The target was a glycosyl hydrolase family 28 protein from Paenibacillaceae.

Target sequence: MIDPPHYSIFIGQSEQIVIDNFKSFSTRGWSDGIDIMSSSEIRIRDVFMRNSDDCIAIYGSRWDFYGDTRNISVHDSILWADVAHPLMIGTHGDHERNGDVIESIVFANIYILNHHEPQENYWGALAINAGDRNKVCNVLYENIRVERIEQGQLIDVRVVYNKDYNPEPGTSIRDITFRDISYSGRANPSRIYGYDEERAVENVTFVNLRINGELMDAPRPELIDINHFAKNILFVTEKNTVV

Starting minibinder: MSRKRRIIVDMEDPDGDIATVDITEVKGSDGAPLFMLEIDYKGMDLKLFIPADKTEEEIRKIVRSQLRSLEKFLR

Backbone model:
């Protein structure tokens, strides 16, 4: 038996990157998986990661990296976050100017084995926290199974002002699709929250969202909650008959 | 308590597609009024939640936009 290696990958101001068949196991605290900042045209596939911070994190500007992030895909992968998020978009951006655009992101065919986050305002196995004047748009989550949430939420889509991380609130989230997402187990209610009338979440579509065996066809406060700054939220169900 | 009415939305496409929409006013968890739009379109069961400050004409435009977007996604 070979003790598998563990690595953190930081991608900043880069383009046209492929990560294929990457495996990382970390027993150390604060071990990130793959962090992407101000980068474009990135394809990640066939990865297996267990770490004690975000597995995949996608930001705008952060540290000495500046600019928008676009055209990122992660597929055919297995993710285990001992702490924080399996899939995170959006916390950091160019808050001193106009923020950044984070757009055209695809997460497909992913098995999430664990999500655990003690910070209530930072939950989510599938998370978009648009802060720092960021604009997040055109994100697809497709065919994702979550096995366990120790403490946290299945889905968190929020325009945020989190004083622990953000000097400024986010700008907007729009055109987000969740298709064929499933989870059975305990979780705090998922959230789809705009920040205010102008800093809103708009056009979120759920196609066959299955929680505890039930296809979700509406918000339910104990499972998925939507505030009034989240506009045009569509639920689509294709009910399967089980014989 | 719920206020329910039905409208027909012409999709304005060459095939003459229509959507039947039942409109019910509901409250979100924060107490703000929403319209719940129950949409029957091409054999799909759809529910669309929008702010309750929309006129019937605005509702028609929103429904057309959302259904057109959904069709492109499902192709």
């Amino acid at each position: 038996m070979i003790d598998p290696p563990h690595y953190s990958i930081f991608i900043g101001q880069s383009e046209q990157i492929v990560i294929d068949n990457f495996k990382s196991f970390s027993t150390r605290g604060w071990s990130d998986g793959i962090d992407i900042m101000s980068s474009s045209e990135i394809r990640i596939r066939d990865v297996f990661m267990r770490n004690s911070d975000d597995c995949i994190a996608i930001y705008g500007s952060r540290w000495d990296f500046y600019g928008d992030t676009r055209n990122i895909s992660v597929h055919d992968s297995i993710l285990w976050a001992d702490v924080a998020h399996p899939l995170m978009i959006g916390t950091h951006g160019d808050h001193e100017r106009n923020g950044d655009v984070i757009e055209s992101i695809v997460f497909a065919n992913i098995y999430i084995l664990n999500h655990h986050e003690p910070q209530e305002n930072y939950w989510g196995a599938l998370a978009i926290n648009a802060g720092d004047r960021n604009k997040v748009c055109n994100v697809l989550y497709e065919n994702i199974r979550v096995e366990r949430i120790e403490q946290g939420q299945l889905i968190d889509v929020r325009v945020v002002y989190n004083k622990d991380y953000n000097p400024e609130p986010g700008t907007s989230i729009r055109d987000i699709t969740f298709r064929d997402i499933s989870y059975s187990g305990r979780a705090n209610p998922s959230r789809i929250y705009g920040y205010d009338e102008e800093r809103a979440v708009e056009n979120v579509t759920f196609v066959n969202l299955r929680i505890n065996g039930e296809l979700m066809d509406a918000p339910r406060p104990e499972l998925i909650d939507i505030n009034h700054f989240a506009k045009n939220i569509l639920f689509v169900t294709e009910k399967n008959t089980v014989v | 308590m719920s206020r329910k009415r039905r409208i027909i939305v012409d999709m304005e496409d060459p095939d003459g597609d229509i959507a039947t929409v039942d409109i019910t006013e509901v409250k979100g968890s924060d107490g703000a009024p929403l319209f719940m739009l129950e949409i029957d379109y091409k054999g799909m069961d759809l529910k669309l939640f929008i702010p309750a400050d929309k006129t019937e004409e605005e509702i028609r435009k929103i429904v057309r936009s959302q259904l057109r977007s959904l069709e492109k996604f499902l192709r």

Every structure and binding effect here was computed, and none was measured.

The first trial made one swap in the binder's fourth strand, p.Phe49Trp, and predicted binding fell sharply. Phe49 had rested against the target's Ala218, Pro219 and Phe235, with backbone hydrogen bonds to Asn232 and Ile233. Tryptophan kept all of these, so the contacts did not explain the drop. Its larger ring may have fitted less comfortably.

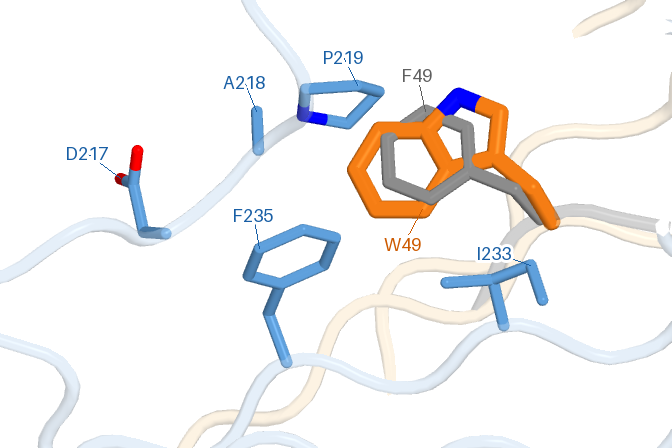
Binder p.Phe49Trp near Ala218, Pro219 and Phe235, with the old side chain gray, the new one orange and target residues blue. Only one of the repeated predictions is pictured each time, with dashes for its possible hydrogen bonds; a bond that most other predictions lack is treated as absent in the text.

Trial 2 combined p.Ser29Thr, p.Leu48Pro and p.Phe49Leu, which together were predicted to weaken binding greatly. Originally, loop residue Ser29 hydrogen-bonded to the target's Asp225, and Leu48 lay against target residues 232 to 234. The variant could not be placed reliably. Proline tends to disrupt strands, but its share of the loss was unknown.

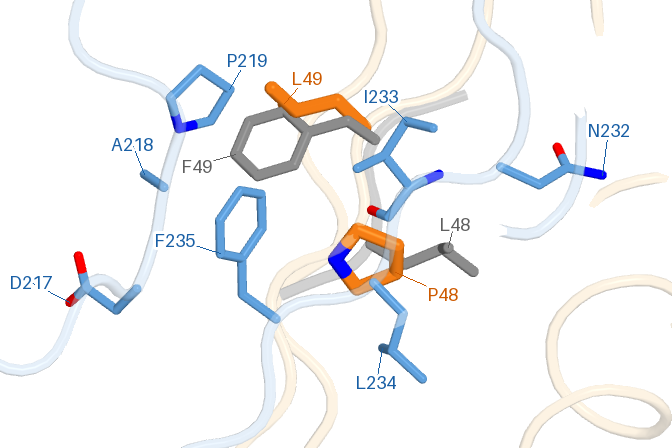
Binder p.Phe49Leu and p.Leu48Pro laid onto the earlier pose, near the target's Pro219, Leu234 and Phe235.

For p.Ser29Asn, p.Leu48Tyr, p.Phe49Met and p.Ile62Arg, the computed change in binding was a large decrease. Three swaps revisited the same positions, and the fourth put a charge on a helix residue that had only grazed the target's Asn232. The binder's placement was again uncertain.

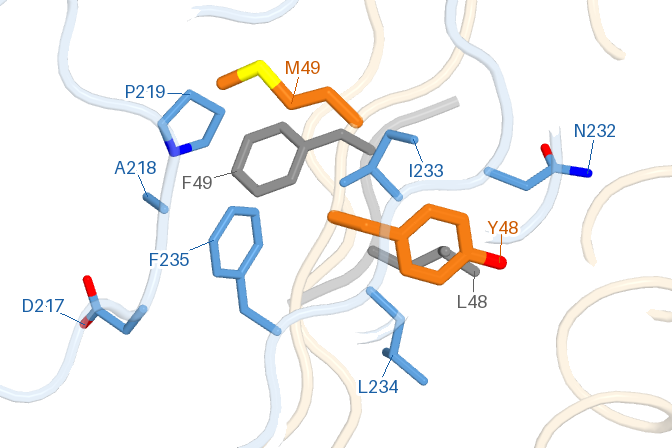
Binder p.Phe49Met and p.Leu48Tyr laid onto the earlier pose, beside the target's Asn232, Leu234 and Phe235.

Relative to the baseline, p.Leu48Tyr alone made the modelled interaction much weaker, with no dependable pose. Leucine's compact, nonpolar side chain had fitted against the target's Asn232, Ile233 and Leu234. Tyrosine's long, rigid ring probably could not use the same space.

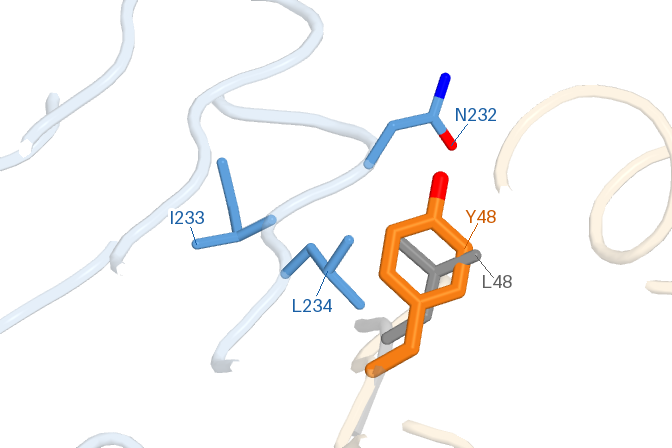
Binder p.Leu48Tyr with the target's Asn232, Ile233 and Leu234.

With p.Asp30Glu, p.Leu46Ile, p.Lys47Tyr and p.Phe49Gln, predicted binding dropped steeply. In the baseline, Asp30 hydrogen-bonded to the target's His228, Leu46 touched its Leu234 and Val236, and Lys47 formed a salt bridge with its Asp217. No clear pose emerged. Removing that positive charge and making position 49 polar were both plausible causes.

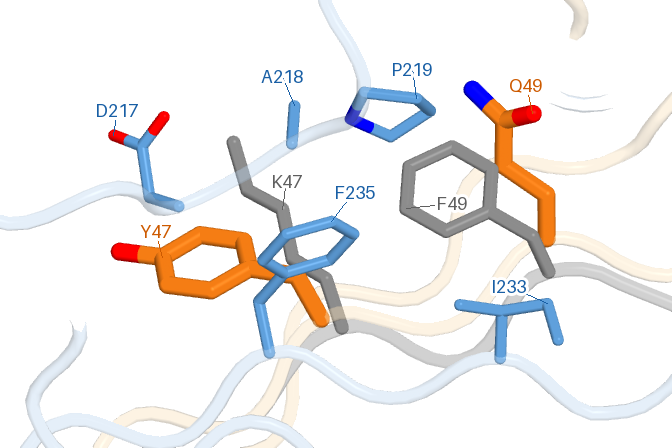
Binder p.Phe49Gln and p.Lys47Tyr near the target's Asp217, Pro219 and Phe235.

Trial 6 tested p.Gln66Arg in the helix, and it was predicted to strengthen binding greatly. Glutamine had hydrogen-bonded to the target's Asn203. Arginine instead bonded to Thr205 and to Asn232, including its backbone, while lying against Asn232 and Leu234. Its reach and multiple hydrogen-bond donors probably let it tie two target strands to the helix. The binder's Asp40 also gained a salt bridge to the target's Lys239. This design became the baseline.

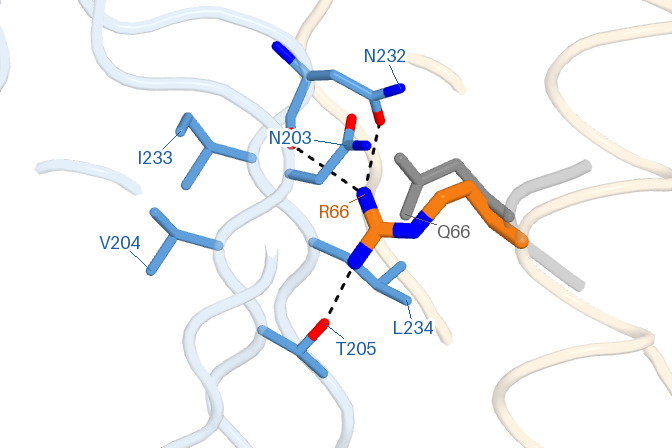
Binder p.Gln66Arg among the target's Asn203, Thr205, Asn232 and Leu234.

The computed effect of p.Lys47Gln, p.Phe49Ile and p.Phe73Met was a large loss of binding. The swaps removed the charge facing the target's Asp217 and two aromatic rings, including Phe73, which had met the target's Leu140, Thr177 and Arg179. Without a trustworthy pose, the new contacts could not be read.

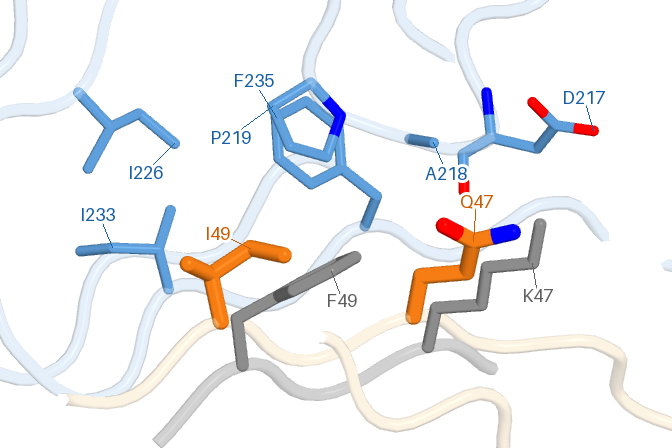
Binder p.Phe49Ile and p.Lys47Gln near the target's Asp217, Pro219 and Phe235.

Against the baseline, p.Asp45Leu, p.Ile50Val, p.Arg66Glu and p.Phe73Arg left the modelled interaction far weaker. Leu45 kept its backbone pairing with the target's Thr237 but lost a salt bridge to Lys239. Val50 only brushed the target's Asn232, and Arg73 hydrogen-bonded to its Thr177 and Thr205. Glu66 made almost no contact. Being shorter and unable to donate arginine's hydrogen bonds, it was a likely contributor.

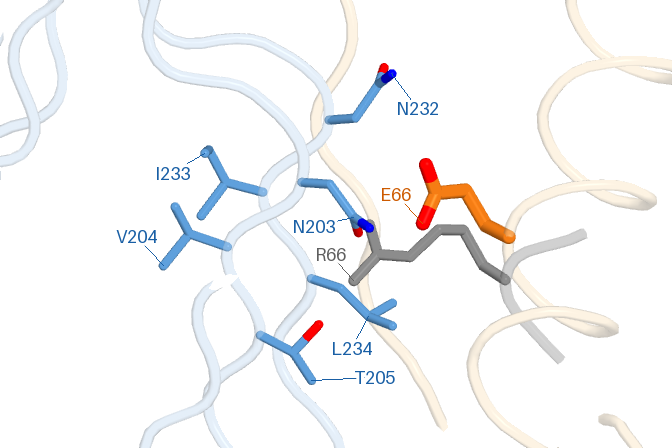
Binder p.Arg66Glu beside the target's Asn203, Thr205 and Asn232.

After p.Lys47Tyr, p.Phe49Leu and p.Phe73Met, predicted binding went far down, and the pose was unresolved. Leucine kept position 49 nonpolar but lacked the flat ring that had lain against the target's Pro219 and Phe235. That may have mattered, although the other swaps clouded the comparison.

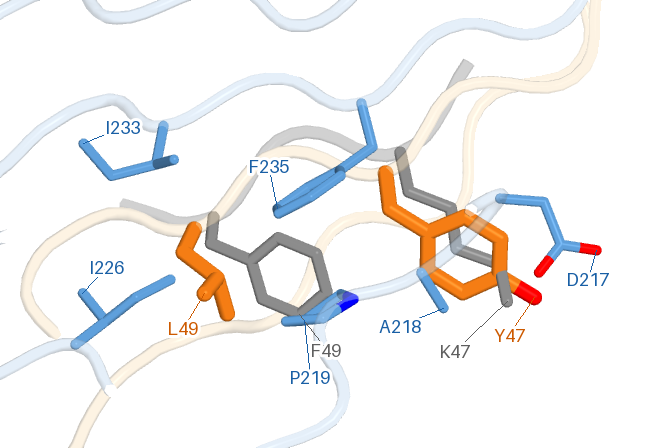
Binder p.Phe49Leu and p.Lys47Tyr with the target's Asp217, Pro219 and Phe235.

Trial 10 brought together p.Ala32Leu, p.Asp45Ser, p.Phe49Gly and p.Leu74Ile, and was predicted to weaken binding severely. Ala32 had touched the target's His228, and Leu74 its Arg179. The variant had no reliable placement. Glycine, which removed the side chain at 49 and tends to loosen strands, was a natural suspect.

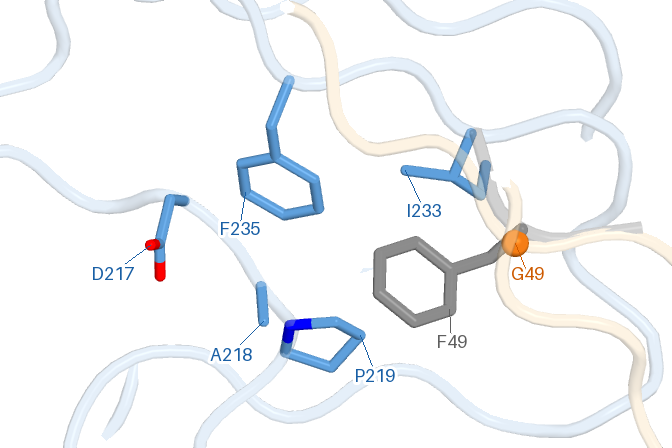
Binder p.Phe49Gly laid onto the earlier pose, near the target's Ala218, Pro219 and Phe235.

For p.Met44Arg, p.Leu46Ala and p.Phe73Ile, the computed change in binding was an increase. Ile73 gave up the target's Leu140, packed against Thr177 and Thr205, and hydrogen-bonded through its backbone to Arg179. Ala46 only skimmed the target's Leu234 to Val236, Arg44 found no lasting partner, and the binder's Asp40 lost its salt bridge. The contacts offered no clear explanation, though smaller side chains may have let the binder settle better. All three swaps entered the baseline.

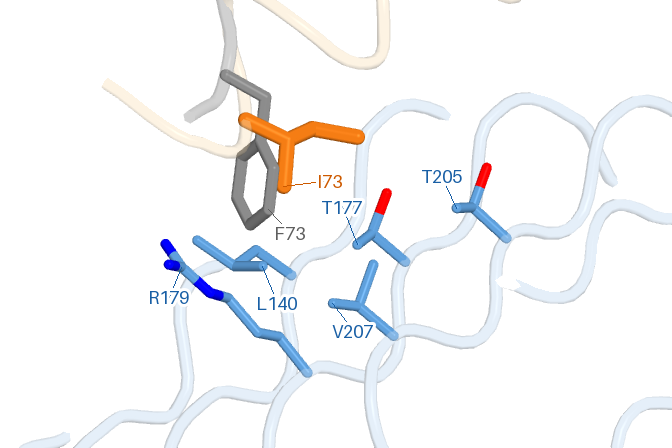
Binder p.Phe73Ile among the target's Leu140, Thr177, Arg179 and Thr205.

Compared with that design, p.Lys47Trp, p.Phe49Tyr, p.Arg66Ile and p.Ile73Asp made the modelled interaction much weaker. The binder moved to another site, where Trp47 and Tyr49 paired with target residues 8 to 12. Ile66 met the target's Trp63 and Phe65, and Asp73 formed a salt bridge with its Arg62. These contacts evidently did not make up for the abandoned interface.

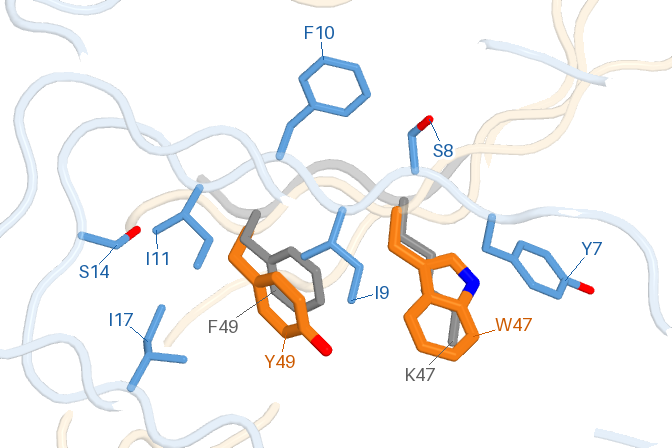
Binder p.Phe49Tyr and p.Lys47Trp near the target's Tyr7, Ile9 and Phe10, with the old binder laid onto the new pose.

With p.Ala19Val, p.Val26Ile, p.Lys47Asn and p.Ser69Asn, predicted binding rose. Positions 19, 26 and 69 had no stable target contact before or after. Asn47 traded the salt bridge with the target's Asp217 for a hydrogen bond to that residue's backbone, and stayed paired with Phe235. Meanwhile, the binder's Arg44 gained contact with the target's Val236 and a salt bridge to Glu238, and Ser29 lost a bond to the backbone of the target's Ile226. No single swap could be credited, but the charge at 47 had proved dispensable here. All four were carried forward.

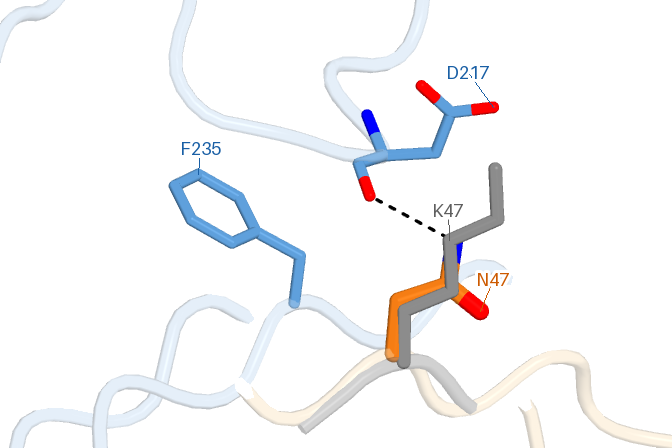
Binder p.Lys47Asn with the target's Asp217 and Phe235.

Trial 14 tested p.Asp45Ser alone, which was predicted to leave binding about the same. Serine lost the salt bridge to the target's Lys239 but preserved the backbone bond to Thr237, suggesting that the charge pair added little. The baseline kept Asp45.

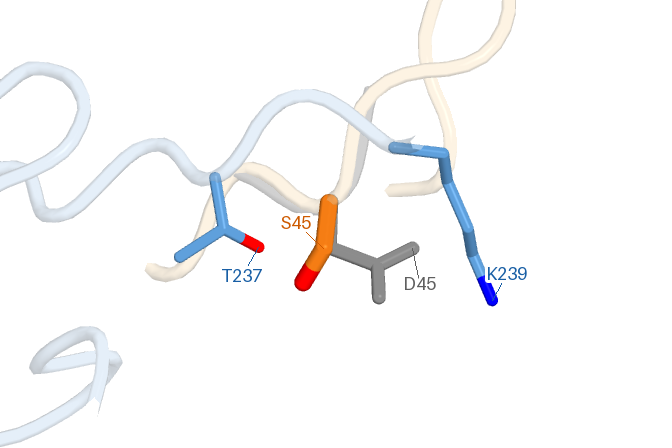
Binder p.Asp45Ser beside the target's Thr237 and Lys239.

The computed result for p.Arg44Lys, p.Leu48Tyr, p.Phe49Leu and p.Leu74Met was a large decrease in binding, with no settled pose. The swaps at 44 and 74, facing the target's Glu238 and Val207 respectively, were chemically mild. Tyr48 had been damaging by itself earlier and might have been enough again.

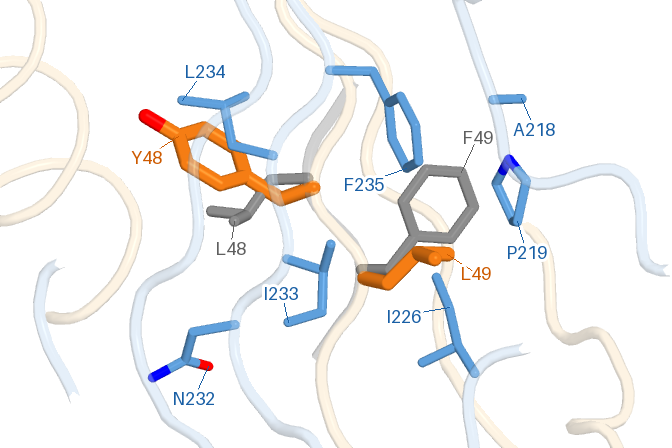
Binder p.Phe49Leu and p.Leu48Tyr near the target's Pro219, Asn232, Leu234 and Phe235.

The best design was the one from trial 13, with a confidently modelled interface and far stronger predicted binding than the start. It carried p.Ala19Val, p.Val26Ile, p.Met44Arg, p.Leu46Ala, p.Lys47Asn, p.Gln66Arg, p.Ser69Asn and p.Phe73Ile.

Final sequence: MSRKRRIIVDMEDPDGDIVTVDITEIKGSDGAPLFMLEIDYKGRDANLFIPADKTEEEIRKIVRSRLRNLEKILR

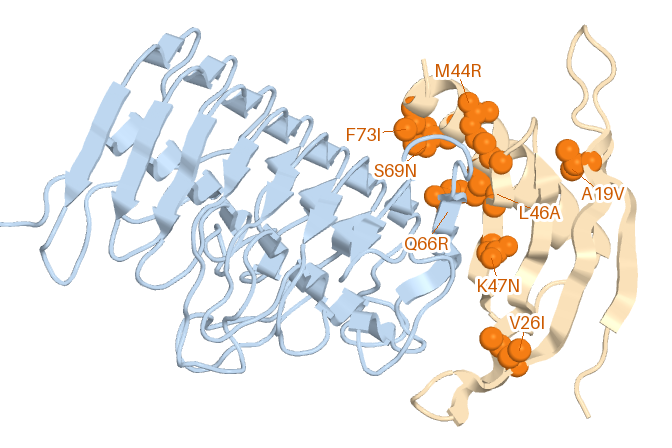
The final complex, with the target pale blue, the binder pale orange and side chains that differ from the start as orange spheres.

The predictions favored a binder strand paired with the target's strand from Asn232 to Thr237, through the backbones of binder residues 45, 47 and 49. Along it, they favored leucine at 48 and phenylalanine at 49, the latter against the target's Ala218, Pro219 and Phe235. Tyrosine at 48 and tryptophan at 49 were each costly alone, and every design that replaced Phe49 fared badly, though most carried other swaps.

On the helix, the clearest preference was for arginine at 66, a long hydrogen-bond donor reaching the target's Thr205 and Asn232. Nonpolar side chains at 70, 73 and 74 covered the target's Val236, Thr177 and Val207, while the binder's Ser29 and Asp30 supplied polar contacts to Asp225 and His228. Positions 45 and 47 could do without their salt bridges, and 46 and 73 accepted smaller side chains in combination. Above all, the predictions favored keeping Arg66 and the strand pairing while avoiding extra bulk at 48 and 49.